Designing a nanobody against a fungal acyl carrier protein

The target is an acyl carrier protein from Agaricomycetes: MSLFRFAARTSALSRAAWSVRSVPRAFVPRAGYASSSGLSKDSIQTRIFDVLKGYEKIDPTKVLTPTASFAKDLGLDSLDAVEVVMAVEEEFSIEIPDAEADAIQSVDQAVDYIAKTPEAH

The starting binder is a nanobody: QVQLVESGGGLVQAGGSLRLSCAASGSISSIKIMGWYRQAPGKQRELVATIPSSGRRNYADSVKGRFTISRDNAKNTVYLQMNSLKPEDTAVYYCRHFIYIDGTYRFYWGQGTQVTVSS

Structure prediction before any mutation:
Amino acid sequence: MSLFRFAARTSALSRAAWSVRSVPRAFVPRAGYASSSGLSKDSIQTRIFDVLKGYEKIDPTKVLTPTASFAKDLGLDSLDAVEVVMAVEEEFSIEIPDAEADAIQSVDQAVDYIAKTPEAH
Amino acid sequence: QVQLVESGGGLVQAGGSLRLSCAASGSISSIKIMGWYRQAPGKQRELVATIPSSGRRNYADSVKGRFTISRDNAKNTVYLQMNSLKPEDTAVYYCRHFIYIDGTYRFYWGQGTQVTVSS
């Protein structure tokens, strides 16, 4: 059914009006859902936990949670957070712009950023 | 165990230059980030410059254009070339490295070297 809709609108009409700009449905779902970096969120999270466990202010036996806040849950000050983000940049071989780095304040925020970053590996 | 040892500090007149070195020793798999921090009397410690394994140099605004960080991976050594020194650059300078050893990441501090810039 959907296969002939693109043809149905056809030659004649131009609705410049409303139009949609639709991409084919089969294309959109796939393009929107692939990880940009090719890394799974689980692997990203594990690697970030390994970076955090080596940080001197963090008890290495502490159970880290996926949503741990750097300041509230881990007790890190602003310089510590800068260092953690630098370590994350190095672990995934990326550069995070200063404005975006400043916005990363928790584990899940770092995971989400890395997952959306195509050059991360 | 890892040791970071700074050298090259001293007394210099304003407008002068110094070159700091920090050599890392011990059982090190790789040094991921090399960096310099400083602490002036009565002030908080601040980041001065970093150089990650990519080699991209990053600087605090207060030192851009005057200081240059470089690294020698074969010697596990970082350098800070400090030119056009000002009295405001007077501080203890520390190296701080992000180091990978046997599956573990850690940051390490050096002991610090004093830089004094007289007017």

The site is strongly acidic. Target helices supply Glu83, Glu89, Glu90 and Glu91 alongside nonpolar Val51, Leu79, Met86 and Ala87, while loops add Tyr55, Glu56 and Glu95. Nothing here is measured: structures and effects on binding are all computed. Both chains are numbered sequentially, without an antibody scheme. Every change is made in the binder, on the best design so far, which we call the template.

Phe107, in CDR3, rests against the target's Tyr55, Glu83 and Ala87. Might Phe107Pro be expected to bind more poorly? Yes, poorer binding is expected. Proline only grazes target Gly54, the binder shifts, and its Arg96 loses a salt bridge to target Glu56. The ring probably helps seat the loop.

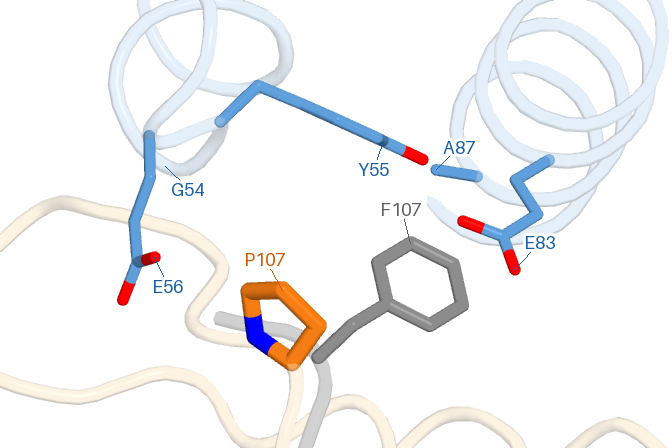
Phe107Pro near target Tyr55, Glu83 and Ala87, with the old side chain gray, the new one orange and target residues blue. Here and below, any dashes link polar atoms that lie close in one sampled model; the discussion ignores those that don't recur across predictions.

Phe98, also in CDR3, lies against target Ala87. Does Phe98Asp damage binding? It does; predicted binding suffers badly. No reliable pose emerges, plausibly because the new carboxylate is repelled by the acidic surface.

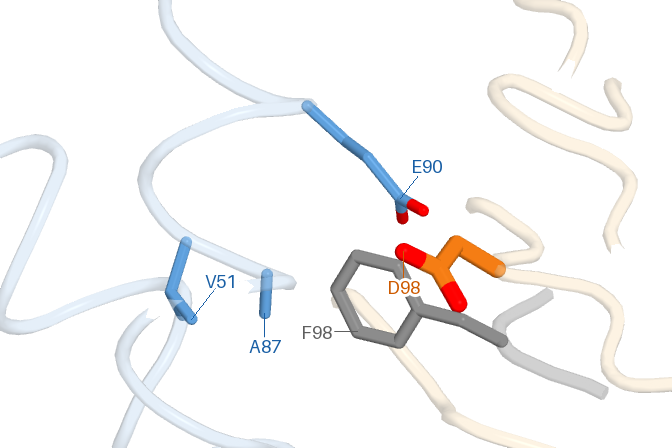
Phe98Asp with target Val51, Ala87 and Glu90.

Lys32, in CDR1, leans on target Glu90, and Phe107 covers target Tyr55, Glu83 and Ala87. Will the target be bound less tightly after Lys32Tyr with Phe107Lys? Yes, far less tightly, by prediction. The binder finds no convincing placement. Losing either the charge at 32 or the ring at 107 could be responsible.

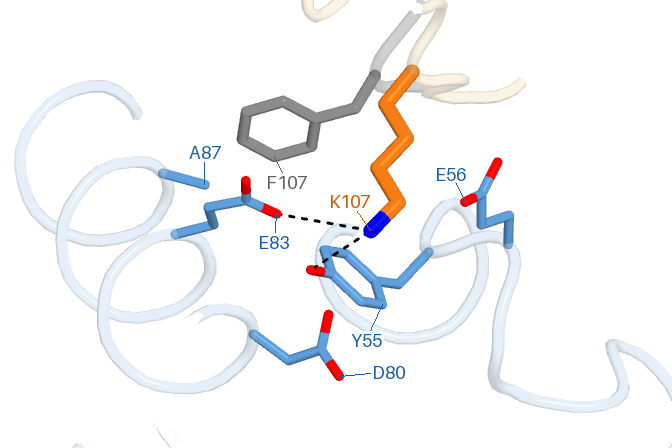
Phe107Lys with target Tyr55, Glu83 and Ala87.

Arg96, in CDR3, forms salt bridges with target Glu56 and Glu83. Might Arg96Leu bind more poorly? Yes, much poorer binding is expected. Leucine merely brushes target Met86, and the shifted pose brings binder Arg45 near the like charge of target Lys57. The lost bridges likely served as an anchor.

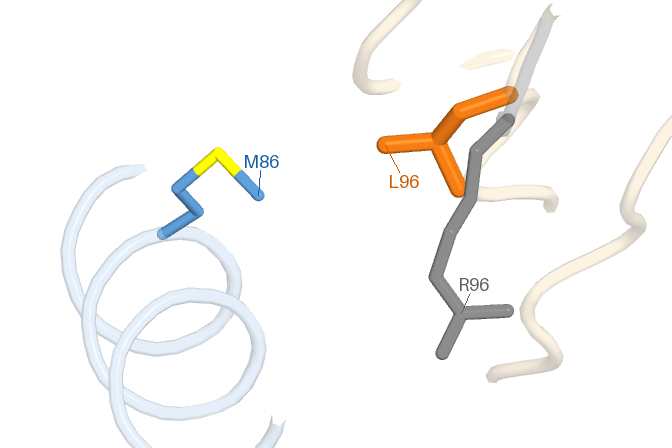
Arg96Leu with target Met86, the old binder laid onto the new pose.

Return to Phe98 and its contact with target Ala87. Does Phe98Val damage binding? It doesn't; predicted binding improves, and this variant becomes the template. Valine makes no lasting contact, but binder Tyr37 now packs against target Glu83, as Arg96 and Phe107 cease to, and Phe107 reaches target Gly54. A smaller, uncharged residue may let its neighbors settle.

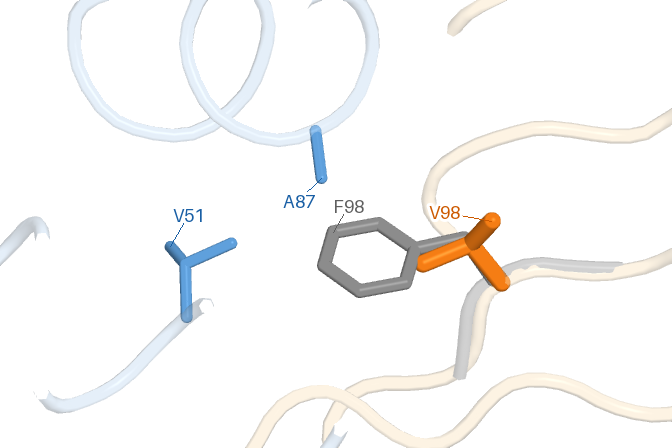
Phe98Val with target Val51 and Ala87.

Arg96 still bridges target Glu56 and Glu83, while Phe107 now covers target Gly54, Tyr55 and Ala87. Will the target be held less tightly after Arg96Lys with Phe107Val? Yes, far less tightly in the prediction, with no dependable pose. Both side chains shrink, so each may fall short of its partners.

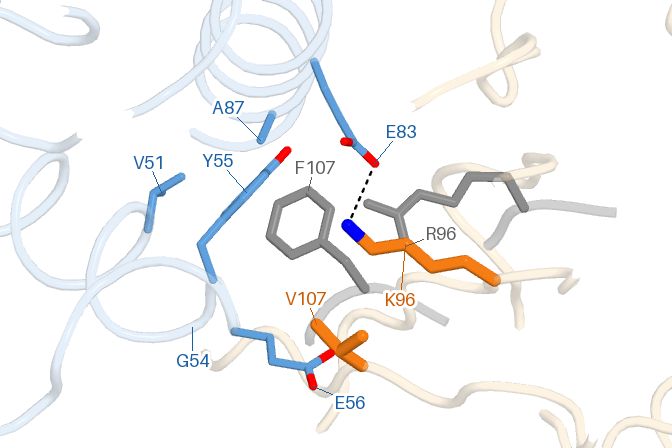
Arg96Lys and Phe107Val with target Tyr55, Glu56, Glu83 and Ala87.

Ile33, in CDR1, packs against target Met86 and Glu90, and Pro52, in CDR2, just grazes that glutamate. Might Ile33Val with Pro52Val bind more poorly? Yes, poorer binding is expected. Val33 keeps only Met86, and Val52 gains nothing. The pose moves and binder Ser53 loses its backbone hydrogen bond to Glu90, so a looser hold there may be the cost.

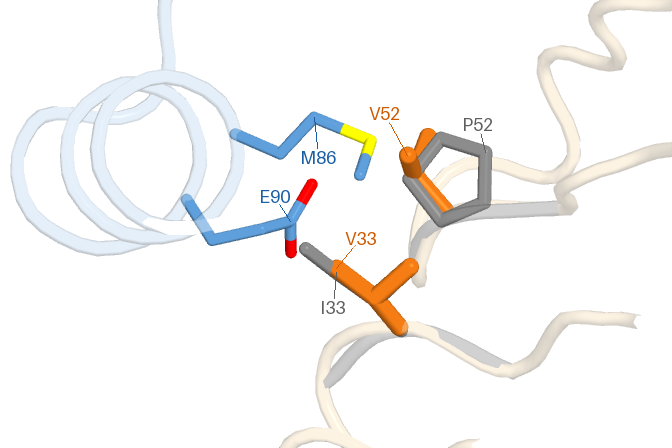
Ile33Val and Pro52Val with target Met86 and Glu90, the old binder laid onto the new pose.

Arg106 hardly touches target Gly54, while Phe107 lies on target Gly54, Tyr55 and Ala87. Does Arg106Lys with Phe107Arg damage binding? It does; modelled binding suffers severely, and no trustworthy pose remains. Even on an acidic target, a positive charge may be a poor substitute for a ring on an uncharged patch.

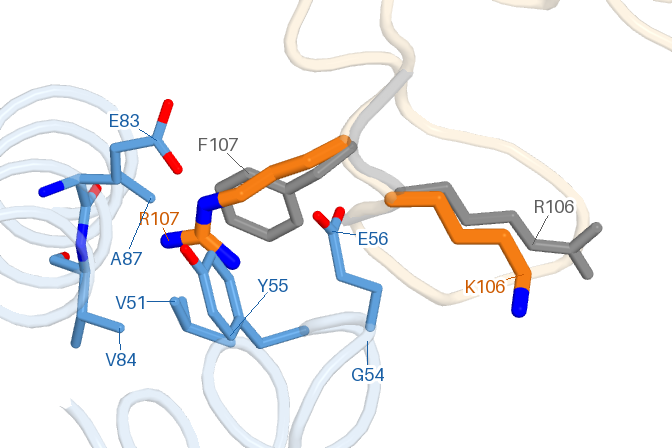
Arg106Lys and Phe107Arg with target Gly54, Tyr55 and Ala87, the variant laid onto the template's pose.

In CDR2, Pro52 skims target Glu90 and Asn58 has no lasting contact. Will the target be bound less tightly after Pro52Tyr with Asn58Tyr? No, more tightly, by prediction, and both changes join the template. Tyr52 packs against target Met86 and Glu89 and hydrogen-bonds to the latter, which binder Arg56 now also bridges. Tyr58 only brushes target Asp98. The contacts point to Tyr52, though neither change is tested alone.

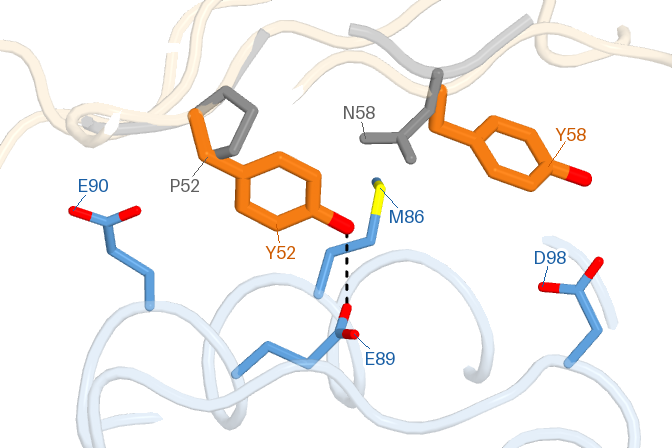
Pro52Tyr and Asn58Tyr with target Met86, Glu89, Glu90 and Asp98.

Tyr52 now holds target Met86 and Glu89, and Arg56 bridges target Glu89 and Glu95. Might Tyr52Trp with Arg56Lys bind more poorly? Yes, poorer binding is expected. Tryptophan hydrogen-bonds to the Met86 backbone but gives up Glu89, and lysine loses the Glu95 bridge. A thinner network around these glutamates probably outweighs the new bond.

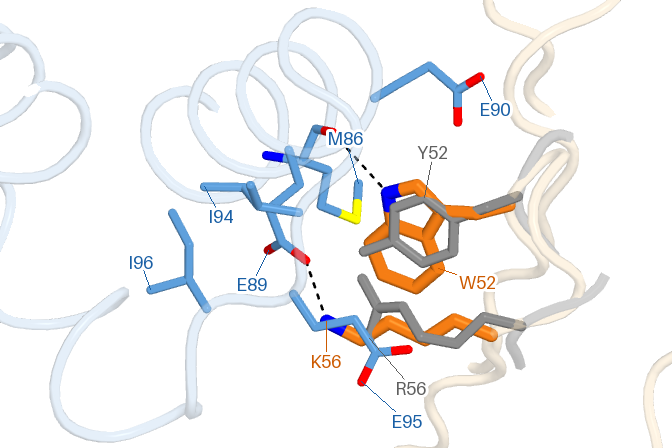
Tyr52Trp and Arg56Lys with target Met86, Glu89, Glu90 and Glu95.

Take Arg56, paired with target Glu89 and Glu95, and Phe107, on target Gly54, Tyr55 and Ala87. Does Arg56Tyr with Phe107Leu damage binding? It does; predicted binding falls steeply, with no credible pose. Tyrosine cannot form salt bridges and leucine lacks a flat aromatic face, and either could matter.

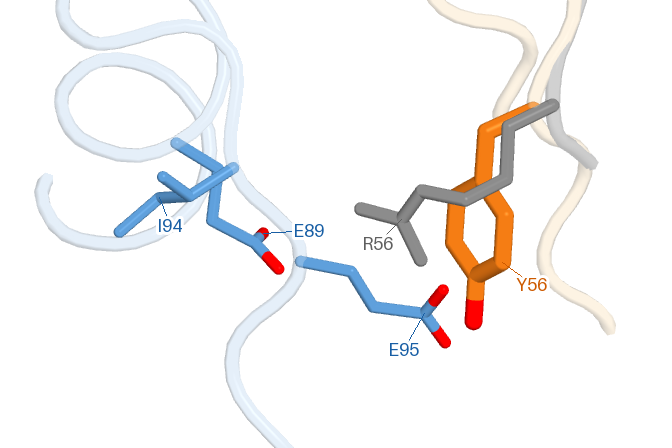
Arg56Tyr with target Glu89, Ile94 and Glu95, the variant laid onto the template's pose.

Ile33 touches target Met86 and Glu90, while Ile99, in CDR3, makes no steady contact. Will the target be held less tightly after Ile33Leu with Ile99Thr? No, more tightly in the prediction, and this pair enters the template. Leu33 adds target Ala87, although binder Tyr52 comes off Met86. Leucine's shape may fit this patch better, but Thr99, still without steady contact, could help indirectly.

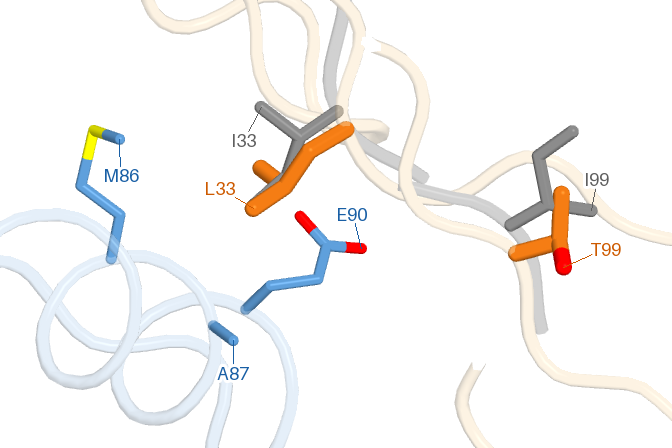
Ile33Leu and Ile99Thr with target Met86, Ala87 and Glu90.

Ser53, in CDR2, hydrogen-bonds to target Glu90 through side chain and backbone. Tyr105, in CDR3, packs against target Val51 and Glu91 and hydrogen-bonds to the latter. Might Ser53Lys with Tyr105Val bind more poorly? Yes, much poorer binding is expected. Lys53 keeps only the backbone bond, and Val105 only Val51. Binder Tyr100 picks up a bond to Glu91, but apparently cannot make up for the lost hydroxyls.

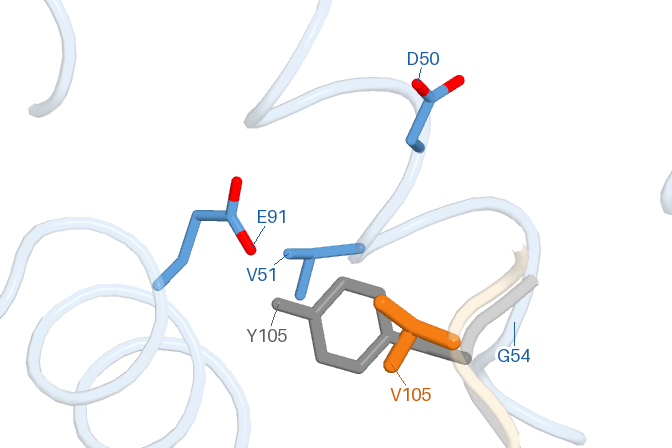
Tyr105Val with target Val51, Gly54 and Glu91.

Consider Arg96 again, between target Glu56 and Glu83. Does Arg96Lys alone damage binding? It does; predicted binding suffers. Lysine bridges Glu83 but loses Glu56. Charge is evidently not enough, and arginine's longer reach and broad tip probably let it span the pair.

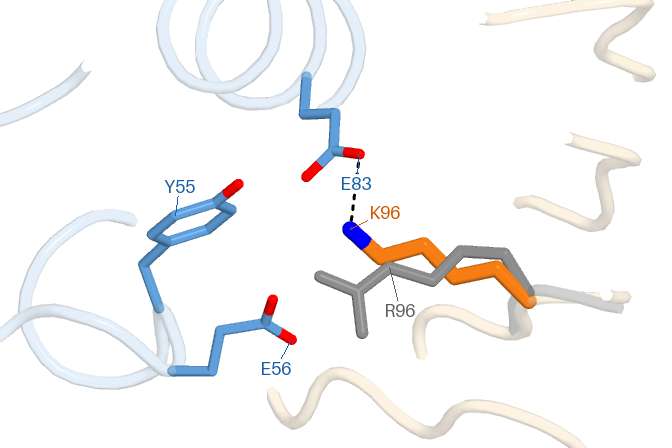
Arg96Lys with target Glu56 and Glu83, the old binder laid onto the new pose.

Leu33 sits on target Met86, Ala87 and Glu90. Will the target be bound less tightly after Leu33Val? Yes, less tightly, by prediction. Valine seems too short to reach Ala87. Binder Tyr52 regains Met86 and Arg56 bonds to the backbone of target Ile94, without making good the loss.

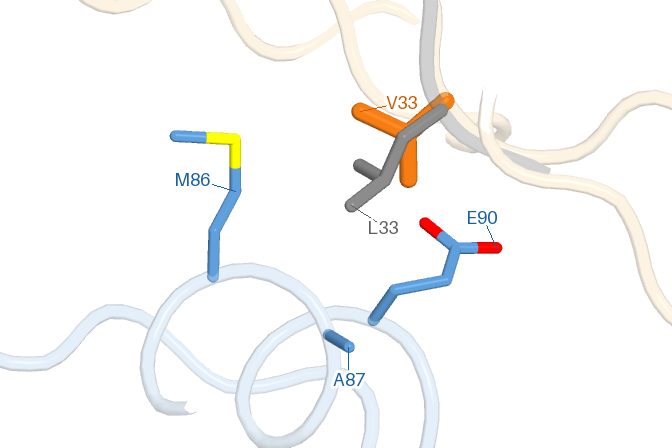
Leu33Val with target Met86, Ala87 and Glu90.

The template's Arg96 still links target Glu56 and Glu83. Might Arg96Ser bind more poorly? Yes, much poorer binding is expected. Serine makes no lasting contact, and framework Trp109 trades its hydrogen bond to Glu56 for packing against Glu83. As with leucine, removing the charge likely leaves these acids poorly partnered.

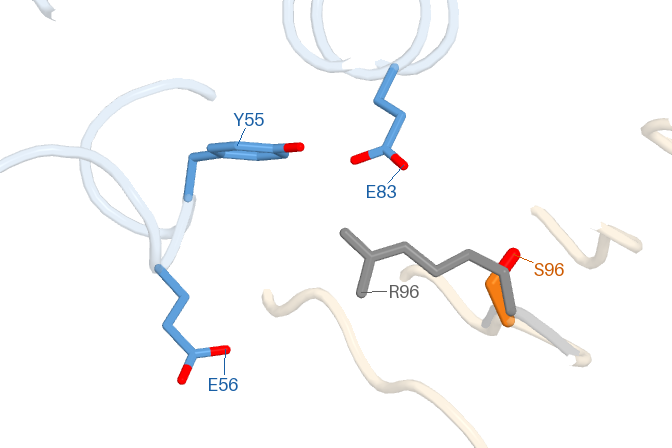
Arg96Ser with target Tyr55, Glu56 and Glu83.

Arg56 bridges target Glu89 and Glu95, and Tyr58 grazes target Asp98. Does Arg56Pro with Tyr58Phe damage binding? It does; modelled binding suffers. Proline has no steady contact, Phe58 still only brushes Asp98, and the binder shifts. The lost salt bridges are the likelier cause, though proline may also strain the loop.

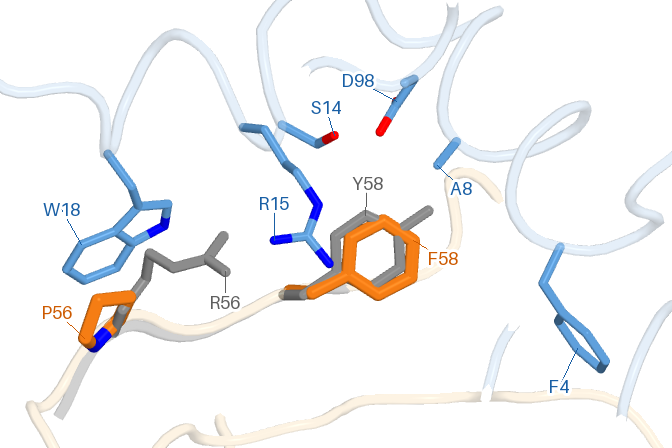
Arg56Pro and Tyr58Phe with target Arg15, Trp18 and Asp98, the old binder laid onto the new pose.

The best design carries Ile33Leu, Pro52Tyr, Asn58Tyr, Phe98Val and Ile99Thr, and is predicted to bind far better than the start, with a confidently modelled interface: QVQLVESGGGLVQAGGSLRLSCAASGSISSIKLMGWYRQAPGKQRELVATIYSSGRRYYADSVKGRFTISRDNAKNTVYLQMNSLKPEDTAVYYCRHVTYIDGTYRFYWGQGTQVTVSS

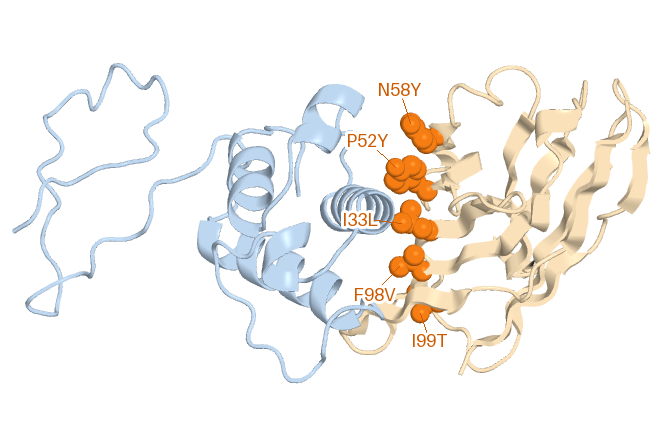
The final complex, with the target pale blue, the binder pale orange and side chains that differ from the start as orange spheres.

What does this target want? The predictions favor arginines that span its glutamates: binder Arg96 for target Glu56 and Glu83 and, on less direct evidence, Arg56 for target Glu89 and Glu95. They favor hydroxyls facing its acids, with binder Tyr37 at Glu83, Tyr52 at Glu89, Ser53 at Glu90 and Tyr105 at Glu91, although none is tested alone. Its uncharged patches appear to suit leucine at binder position 33, over Met86 and Ala87, and phenylalanine at 107, over Gly54, Tyr55 and Ala87. Position 98 does best with a modest nonpolar residue such as valine.

The predictions argue against an acid at 98, a shorter side chain at 33, and giving up the arginine at 96 or the ring at 107. Positive charge seems to pay only where it can reach a carboxylate.